# Mutations in an antibody Fv directed at a Trm112p-like protein

The target was a Trm112p-like protein from Rosistilla.

Target sequence: MIDPSLFEYIRCPVTQSILRVGADDLIQRINQRISDGTARNRIDRPVQRPLDAGLVNADNSLLYPVWAGIPTLIPDEAIPIDCALDAGRVMETDASV

Starting Fv, numbered sequentially along each chain: VH: EVQLVESGGGLVQPGGSLRLSCAASEFIYPFYFMSWVRQAPGKGLEWVSVINSEGKTDYADSVKGRFTISRDSSKNTLYLQMNSLRAEDTAVYYCARFNILGYFDYWGQGTLVTVSS VL: DIQMTQPPSPLFASVGDRVTITCRASQSISKNLAWYQQKPGKAPKLLIYKASTLQSGVPSRFSGSGSETEFTLTISSLQPDDFATYYCQQTSKGPQTFGQGTKVEIK

This is the structural model for those sequences.
Amino acid sequence: MIDPSLFEYIRCPVTQSILRVGADDLIQRINQRISDGTARNRIDRPVQRPLDAGLVNADNSLLYPVWAGIPTLIPDEAIPIDCALDAGRVMETDASV
Amino acid sequence: EVQLVESGGGLVQPGGSLRLSCAASEFIYPFYFMSWVRQAPGKGLEWVSVINSEGKTDYADSVKGRFTISRDSSKNTLYLQMNSLRAEDTAVYYCARFNILGYFDYWGQGTLVTVSS
Amino acid sequence: DIQMTQPPSPLFASVGDRVTITCRASQSISKNLAWYQQKPGKAPKLLIYKASTLQSGVPSRFSGSGSETEFTLTISSLQPDDFATYYCQQTSKGPQTFGQGTKVEIK
């Protein structure tokens, strides 16, 4: 079993909380907004590249893009998670239920 | 491009010990982990162990308490200490780079471990 | 643990054939699946991650599809270099587990 604690050193640069892999349906919902031209990062810039995955902070407020297994841990490039638009599963740990 | 080269395989009797090495051609980035994956002759792949960039480890249940993964960052070298070896540990052992999404993007050529009387 | 099942080997094919290899997970893994190619005496090579994303340097004749529990690797026109064993691997939950492999052999 790969222990989730192996990832605990990878922290949200904004909140310092533990990052976890976001649920696939969250990534799909964000990628839909990228396709529609409505996805914005924390500095209100368009997010144009579809995500392969994302890392979500502990309070589910921010998602960091992952491309080719490399996370973009840059506060300005994080994508805010909007509870009204992103309802549903957020983290992969919930996907196992 | 990462290159991985395993060594230290050989023939050992049951209950014996063996230490495998894996030389990496460049530093491991903080988002990649190093792992051992094995393949018994004519069989499929089985994950064995992983170590992260901070030295924290995890193991498959089949090897817990018998195998120890470690690294020497000054030498870009990964180790697998194998104790109390059993016939079912006979396999080609690969070192592989493992990422936070759970897949292995670079593999070494493997080193054969045979556990036999 | 999540069990990964591939069809019995071998799968016989000729150069130019469209080849389809399936993989089934014992529970939903969303799109968290990787495909590897392994030739005799060689290490596995990553082909596809996240079910459908092609690894850099992998020929475009390889493609992946599926989600949840059913996944497919497709080779659109088999080349001589493609005779190998193919493994799926779930990347959803530890321990990371592999299918038993599907060997593609010359007919």
């Amino acid at each position: 079993m790969i222990d989730p604690s192996l990832f605990e050193y990878i922290r949200c640069p904004v909140t310092q909380s533990i990052l976890r892999v976001g649920a696939d349906d969250l990534i799909q919902r964000i990628n839909q907004r990228i396709s529609d031209g409505t996805a914005r990062n924390r500095i209100d810039r368009p997010v144009q590249r579809p995500l392969d995955a994302g890392l979500v902070n502990a309070d589910n407020s921010l998602l960091y893009p992952v491309w080719a297994g490399i996370p973009t841990l840059i506060p300005d490039e994080a994508i805010p998670i909007d509870c009204a638009l992103d309802a549903g599963r957020v983290m992969e740990t919930d996907a196992s239920v | 491009e990462v290159q991985l080269v395993e060594s230290g395989g050989g023939l050992v009797q049951p209950g014996g010990s063996l230490r495998l090495s894996c030389a990496a051609s460049e530093f491991i980035y903080p988002f990649y982990f190093m792992s051992w994956v094995r393949q018994a002759p004519g069989k499929g792949l089985e994950w064995v162990s992983v170590i992260n960039s901070e030295g924290k480890t995890d193991y498959a249940d089949s090897v817990k308490g018998r195998f120890t993964i470690s690294r020497d960052s000054s030498k870009n070298t990964l180790y697998l200490q194998m104790n109390s070896l059993r016939a079912e540990d006979t396999a080609v052992y690969y070192c592989a780079r493992f990422n936070i999404l759970g897949y292995f993007d670079y593999w070494g050529q493997g080193t054969l471990v045979t556990v036999s009387s | 643990d999540i069990q990964m099942t591939q069809p019995p080997s071998p799968l016989f094919a000729s150069v130019g054939d469209r080849v389809t290899i399936t993989c089934r997970a014992s529970q939903s893994i969303s799109k968290n699946l990787a495909w590897y190619q392994q030739k005799p005496g060689k290490a596995p090579k990553l082909l596809i991650y996240k079910a459908s994303t092609l690894q850099s340097g992998v020929p475009s004749r390889f493609s992946g599809s599926g989600s949840e529990t059913e996944f497919t690797l497709t080779i659109s026109s088999l080349q001589p270099d493609d005779f190998a064993t193919y493994y799926c691997q779930q990347t959803s939950k530890g321990p990371q587990t592999f299918g038993q492999g599907t060997k593609v052999e010359i007919k």

None of these antibodies was made or assayed, and all structures and binding effects are computed predictions.

## CDR-H2 and surrounding positions

Trial 1 combined heavy D58Y and light Y49W. As far as binding the target went, the pair was predicted to be highly detrimental relative to the parent sequence (the best design so far, here the starting one). Heavy D58, in CDR-H2, had only grazed target D3 and L6, whereas the framework residue light Y49 had rested against target D52 and hydrogen-bonded to it. Tryptophan lacks the hydroxyl suited to that carboxylate, but the variant could not be placed reliably, and neither mutation could be singled out.

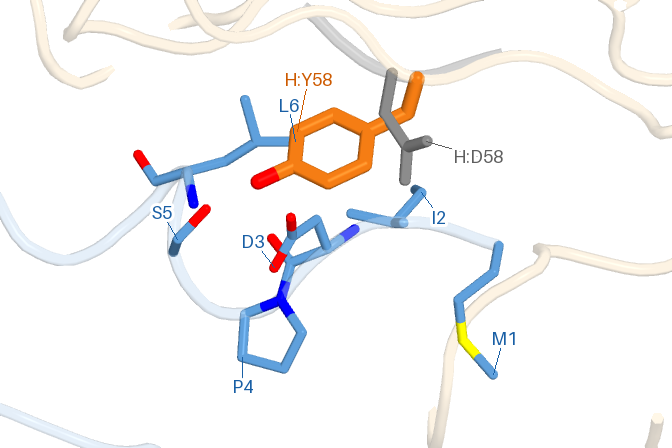
Heavy D58Y near target D3 and L6, with the variant laid onto the earlier design's pose; in close-ups the old side chain is gray, the new one orange and target residues blue. The close-ups each come from a single predicted structure, whose polar contacts are dashed; some don't hold up in repeat predictions, and the text doesn't count them.

Trial 2 introduced heavy S53Y and I100W. The complex with the target was predicted to be much looser than with the parent sequence, and its geometry was uncertain. Heavy S53 had hydrogen-bonded to target Y9, while heavy I100, in CDR-H3, had nestled among target F7, L55 and P71. Both replacements added bulk, and an indole may have overfilled that hydrophobic site, although the pair did not isolate this effect.

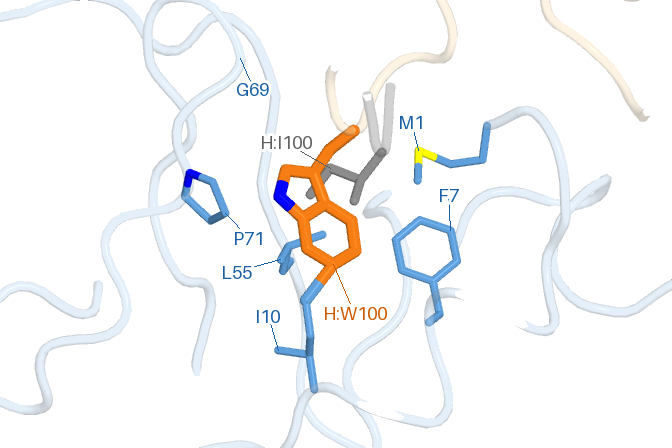
Heavy I100W among target F7, I10, L55 and P71.

In trial 3, the heavy V50D variant was predicted to lose a great deal of affinity. The valine, in CDR-H2, had made only glancing contact with target I2 and L6, and no dependable binding mode emerged for the aspartate. A carboxylate beside two aliphatic side chains would probably shed water without gaining a partner.

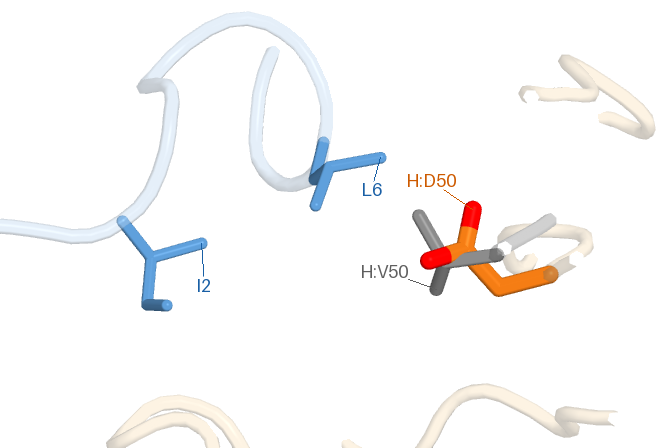
Heavy V50D beside target I2 and L6.

Trial 4 made the mutation heavy F33T, which was predicted to be severely detrimental to binding. The CDR-H1 phenylalanine had lain against target L6, F7 and Y9. The variant had no well-defined placement, plausibly because a small, partly polar threonine could not cover this nonpolar and aromatic surface.

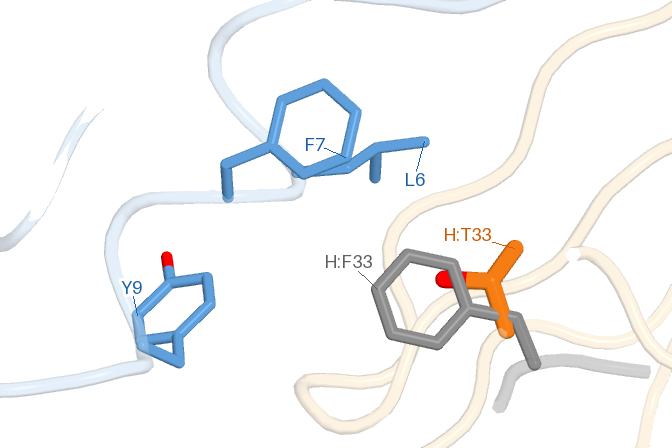
Heavy F33T with target L6, F7 and Y9.

## CDR-H1, CDR-L1 and neighbouring loops

Trial 5 paired heavy F31W with light S30P. The resulting complex was predicted to be tighter than with the parent sequence. Heavy F31 had contacted target I10, P71 and L73, and the tryptophan lay instead across target I70 and P71. In CDR-L1, the proline settled against target D24, which the serine had merely brushed. Heavy S53 and N99 gained contact with target Y9 and G69, respectively, while light K31 left target D24 and light N32 lost its hydrogen bond to target E92. A broader ring or a stiffer loop could have explained the gain. Both mutations were carried forward.

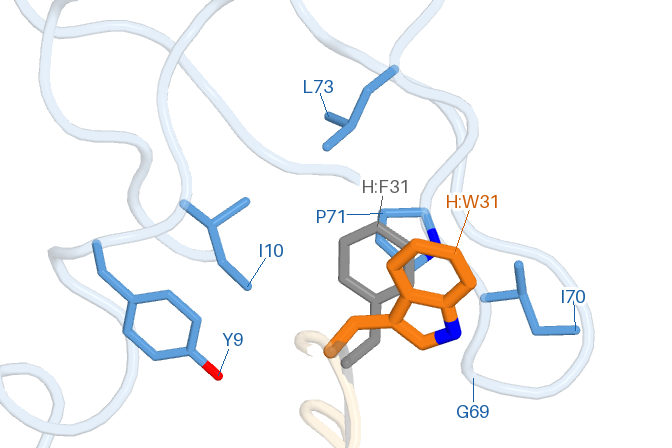
Heavy F31W near target I10, I70, P71 and L73.

In trial 6, the variant with heavy N52F, light P30N and light P95N was predicted to lose much of its affinity. Heavy N52 had hydrogen-bonded to the backbone of target L6 and leaned on target Y9. Phenylalanine, which cannot form that bond, offered only nonpolar contact with target L6, and the backbone hydrogen bond from heavy P30 to target Y9 also disappeared. Light N30 gave up the contact with target D24, and light position 95 stayed clear of the target with either residue. Replacing two prolines may also have loosened the light-chain loops.

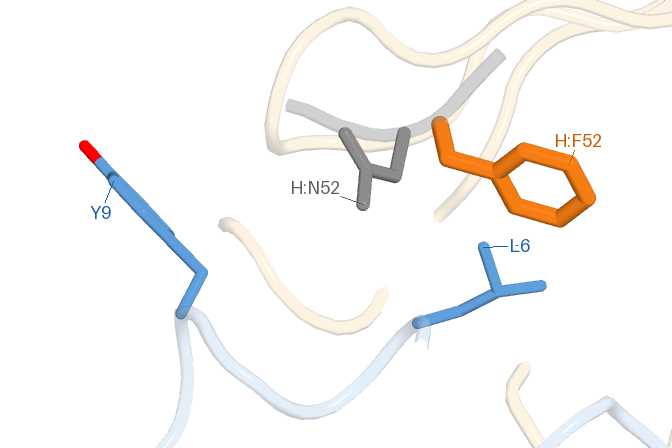
Heavy N52F beside target L6 and Y9.

Trial 7 combined heavy V50P, heavy F98H and light P30N. For target binding, the set was predicted to be detrimental. Heavy P50 and H98 both reached target I2, whereas the valine had only skimmed target L6 and the phenylalanine had lacked a steady partner. However, light N30 made just faint contact with target D24 and E92, heavy L101 left target V66, and heavy Y103 lost its hydrogen bond to the backbone of target G69. These losses apparently outweighed the new contacts.

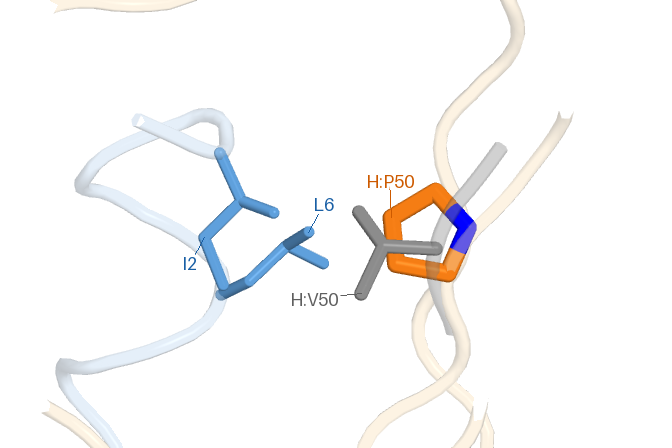
Heavy V50P near target I2 and L6.

Trial 8 introduced light Y49L, K50V and K93E. The complex was predicted to be far looser than with the parent sequence, and no convincing arrangement was found. Light Y49 had hydrogen-bonded to target D52 and touched target A68, and light K50 had formed a salt bridge with target D24. Light K93 had been marginal, near target M1 and V97. Aliphatic residues could replace neither polar interaction, and the added negative charge may have suited this acidic surface poorly.

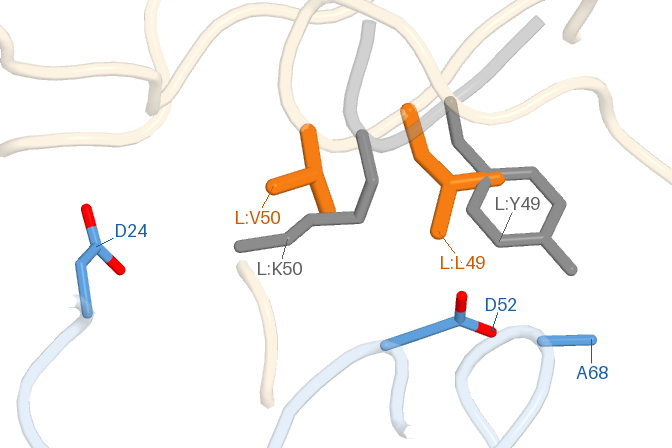
Light Y49L and K50V with target D24, D52 and A68.

## Around the target's N-terminal segment

In trial 9, the variant with heavy F98L, heavy G102S and light K31S was predicted to gain affinity. None of the three original residues had held a steady target contact in the parent sequence. In CDR-H3, heavy L98 now met target I2, while heavy S102 touched target M1 and hydrogen-bonded to the backbone of target I2. Light S31 hydrogen-bonded to target D24 through both backbone and side chain. Short hydroxyl side chains seemed well matched to these nearby polar groups, although the individual contributions were not separated. All three mutations were retained.

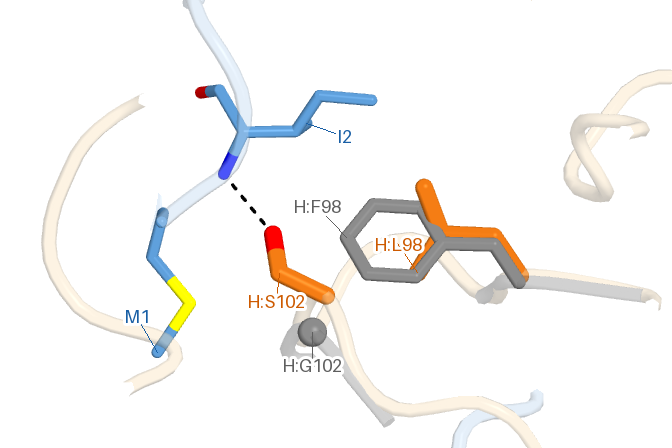
Heavy G102S and F98L beside target M1 and I2.

Trial 10 tested heavy N52Y alone, and its predicted effect on binding was strongly detrimental. The asparagine's hydrogen bond to the target L6 backbone and its contact with target Y9 gave way to a slight touch on target D3. Heavy P30 and S53 also lost their hydrogen bonds to target Y9. Together with trial 6, this suggested that the position needed a compact polar residue and that an aromatic ring disturbed its neighbours.

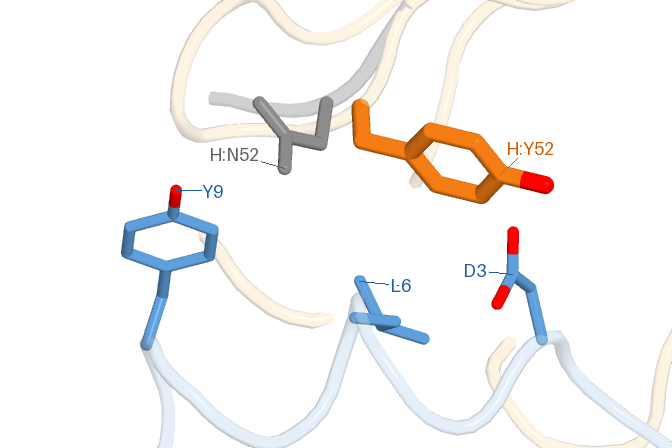
Heavy N52Y with target D3, L6 and Y9.

Trial 11 made the mutation heavy F33Y. The complex was predicted to be much looser than with the parent sequence. The phenylalanine had contacted target I2 and F7. Tyrosine kept the latter and added a hydrogen bond to the target L6 backbone, but it left target I2, and light S31 lost a hydrogen bond to target D24. These changes did not fully explain so large a penalty. Burying a hydroxyl may have been costly, which would fit a preference for a large, wholly nonpolar residue, as in trial 4.

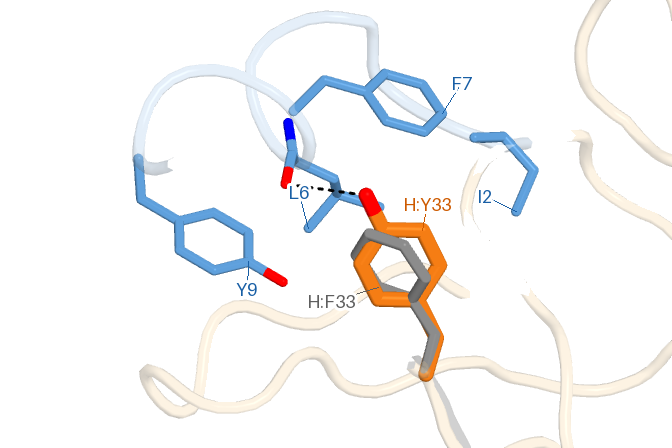
Heavy F33Y among target I2, L6, F7 and Y9.

In trial 12, the light S92R and G94R variant was predicted to lose substantial affinity. In CDR-L3, light R92 preserved the serine's main-chain hydrogen bond with target M1 and reached target S96. Light R94, replacing a glycine that had scarcely met target M1, formed a salt bridge with target D3 and contacted target L6. Meanwhile, light S31 lost both hydrogen bonds to target D24, and light K50 lost its salt bridge there. The long side chains may have shifted the light chain, trading these interactions for less valuable ones.

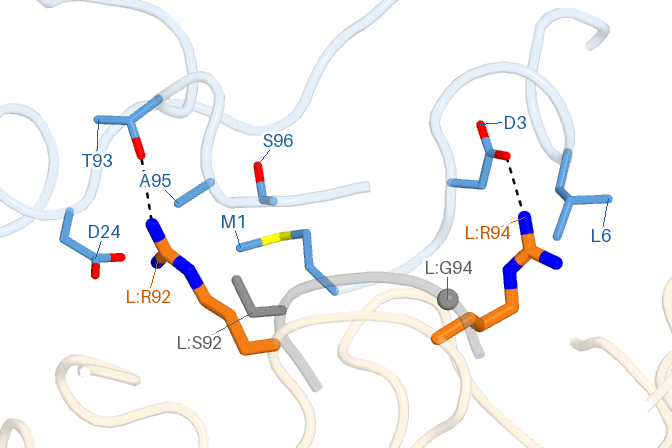
Light S92R and G94R with target M1, D3, L6, D24 and S96.

## The heavy-chain loops and CDR-L3

Trial 13 introduced heavy Y103G, which was predicted to be highly detrimental to binding. The tyrosine had hydrogen-bonded to the backbone of target G69, and glycine made no lasting contact. Heavy N99, L101 and S102 also lost contact with target G69, A53 and M1, respectively, although heavy P30 and N52 gained contacts elsewhere. The tyrosine therefore probably supported the shape of CDR-H3 as well as supplying a hydrogen bond.

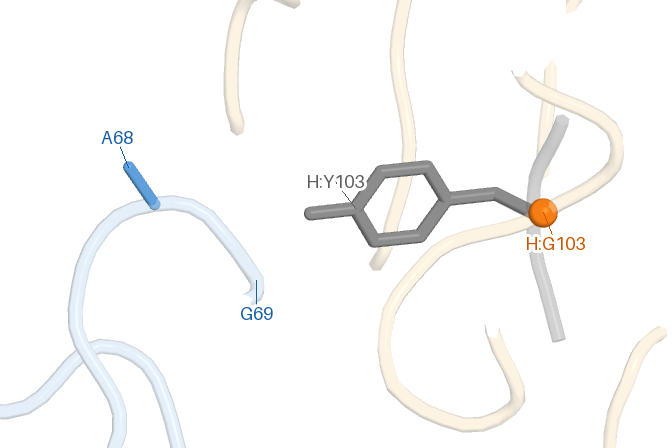
Heavy Y103G beside target A68 and G69.

Trial 14 paired heavy W31L with light N32V. The modelled complex was far looser than with the parent sequence, and its orientation was unresolved. Heavy W31 had covered target I70 and P71, and light N32 had by this stage regained its hydrogen bond to target E92. Leucine offers less flat surface and valine has no side-chain donor, so either mutation could have contributed.

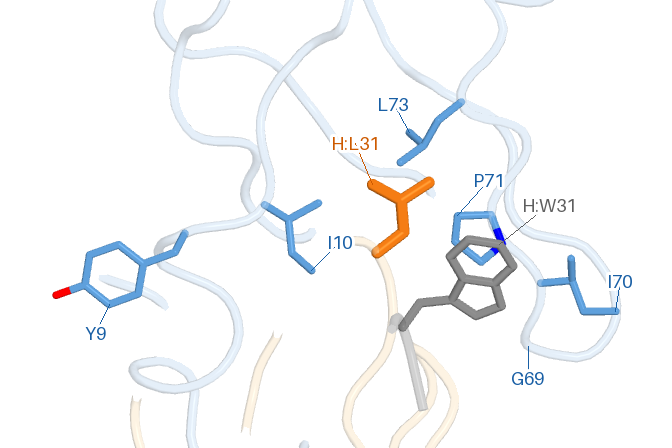
Heavy W31L near target I70 and P71.

In trial 15, the heavy S53Y variant was predicted to gain affinity. The serine had touched target Y9 and hydrogen-bonded to it. Tyrosine also lay against that residue, with a hydrogen bond now made through its backbone, and the larger ring presumably covered more of the target's aromatic side chain. The mutation was carried forward. It also implicated heavy I100W in the outcome of trial 2, although the parent sequence had since changed.

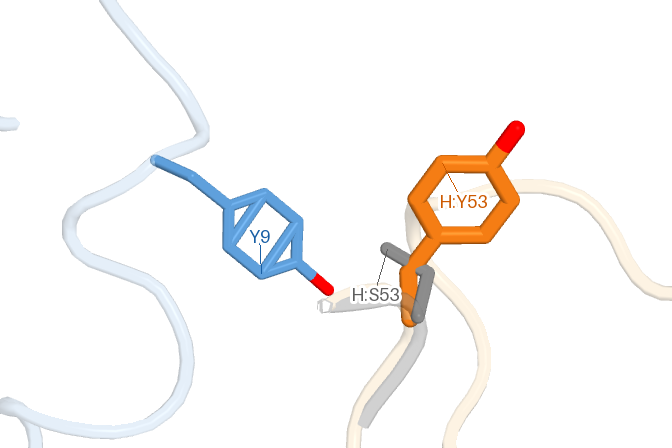
Heavy S53Y beside target Y9.

Trial 16 combined light S92F, G94I and P95R. With respect to binding, the set was predicted to be severely detrimental, and the variant could not be positioned with confidence. Light S92 and G94 had both formed main-chain hydrogen bonds with target M1, while light P95 had no stable target contact. Adding bulk while removing a glycine and a proline may have reshaped CDR-L3 and misaligned those bonds.

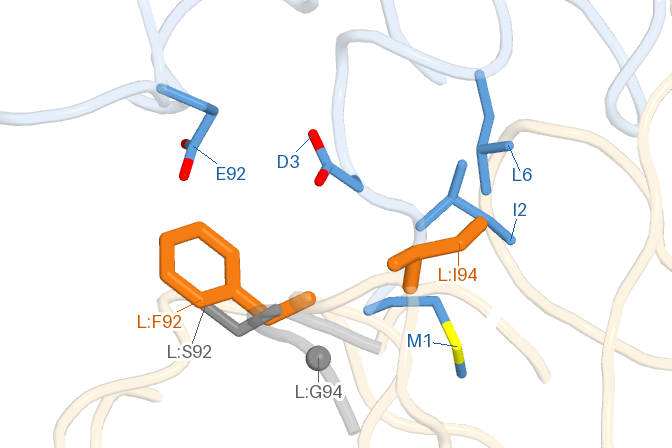
Light S92F and G94I near target M1, I2, D3 and E92, with the variant laid onto the earlier design's pose.

Trial 17 introduced heavy N99H and light Q96V. The complex was predicted to be much looser than with the parent sequence. Heavy H99 kept the asparagine's contact with target G69 and added a hydrogen bond to its backbone. Light V96 rested on target I2, which the glutamine had only brushed. However, heavy W31, F33 and L101 lost contact with target I70, I2 and V66, respectively. The local gains may thus have come at the expense of hydrophobic contacts across the heavy-chain loops.

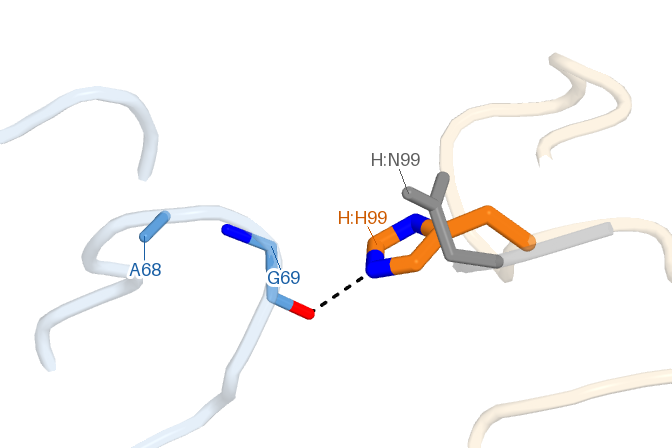
Heavy N99H with target A68 and G69.

## The interface as a whole

The best design was that of trial 15, carrying heavy F31W, S53Y, F98L and G102S with light S30P and K31S. It was predicted to bind far better than the starting Fv, with a confidently modelled interface.

Final sequence: VH: EVQLVESGGGLVQPGGSLRLSCAASEFIYPWYFMSWVRQAPGKGLEWVSVINYEGKTDYADSVKGRFTISRDSSKNTLYLQMNSLRAEDTAVYYCARLNILSYFDYWGQGTLVTVSS VL: DIQMTQPPSPLFASVGDRVTITCRASQSIPSNLAWYQQKPGKAPKLLIYKASTLQSGVPSRFSGSGSETEFTLTISSLQPDDFATYYCQQTSKGPQTFGQGTKVEIK

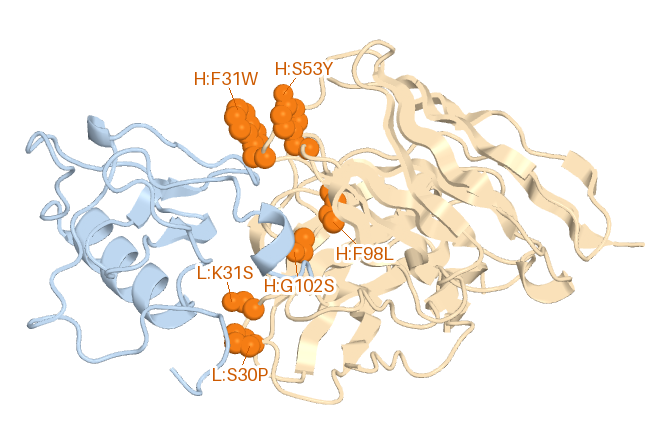
The whole final complex, with the target pale blue, the binder pale orange and side chains that differ from the start as orange spheres.

The predictions favored nonpolar side chains over the target's hydrophobic patches: heavy F33 against target I2, L6 and F7, heavy L98 against target I2, and heavy W31 over target I70 and P71. Aliphatic heavy I100 and L101 covered target L55, A53 and V66. Target Y9 was best served by an aromatic ring at heavy 53, next to a compact asparagine at heavy 52.

Polar interactions framed these patches. Heavy N52, S102 and Y103 hydrogen-bonded to the target backbone at L6, I2 and G69, and small residues at light 92 and 94 accompanied main-chain pairing with target M1. The acidic target residues D24, D52 and E92 were met by donors or positive charge, from light S31, K50, Y49 and N32.

The predictions disfavored a carboxylate at heavy 50, threonine or tyrosine at heavy 33, aromatic rings at heavy 52 and glycine at heavy 103. Less certainly, because the mutations came in combination, they argued against bulk at heavy 100 or in CDR-L3 and against removing the light chain's polar partners for the acidic residues. New hydrogen bonds or salt bridges were not favored where they displaced established contacts.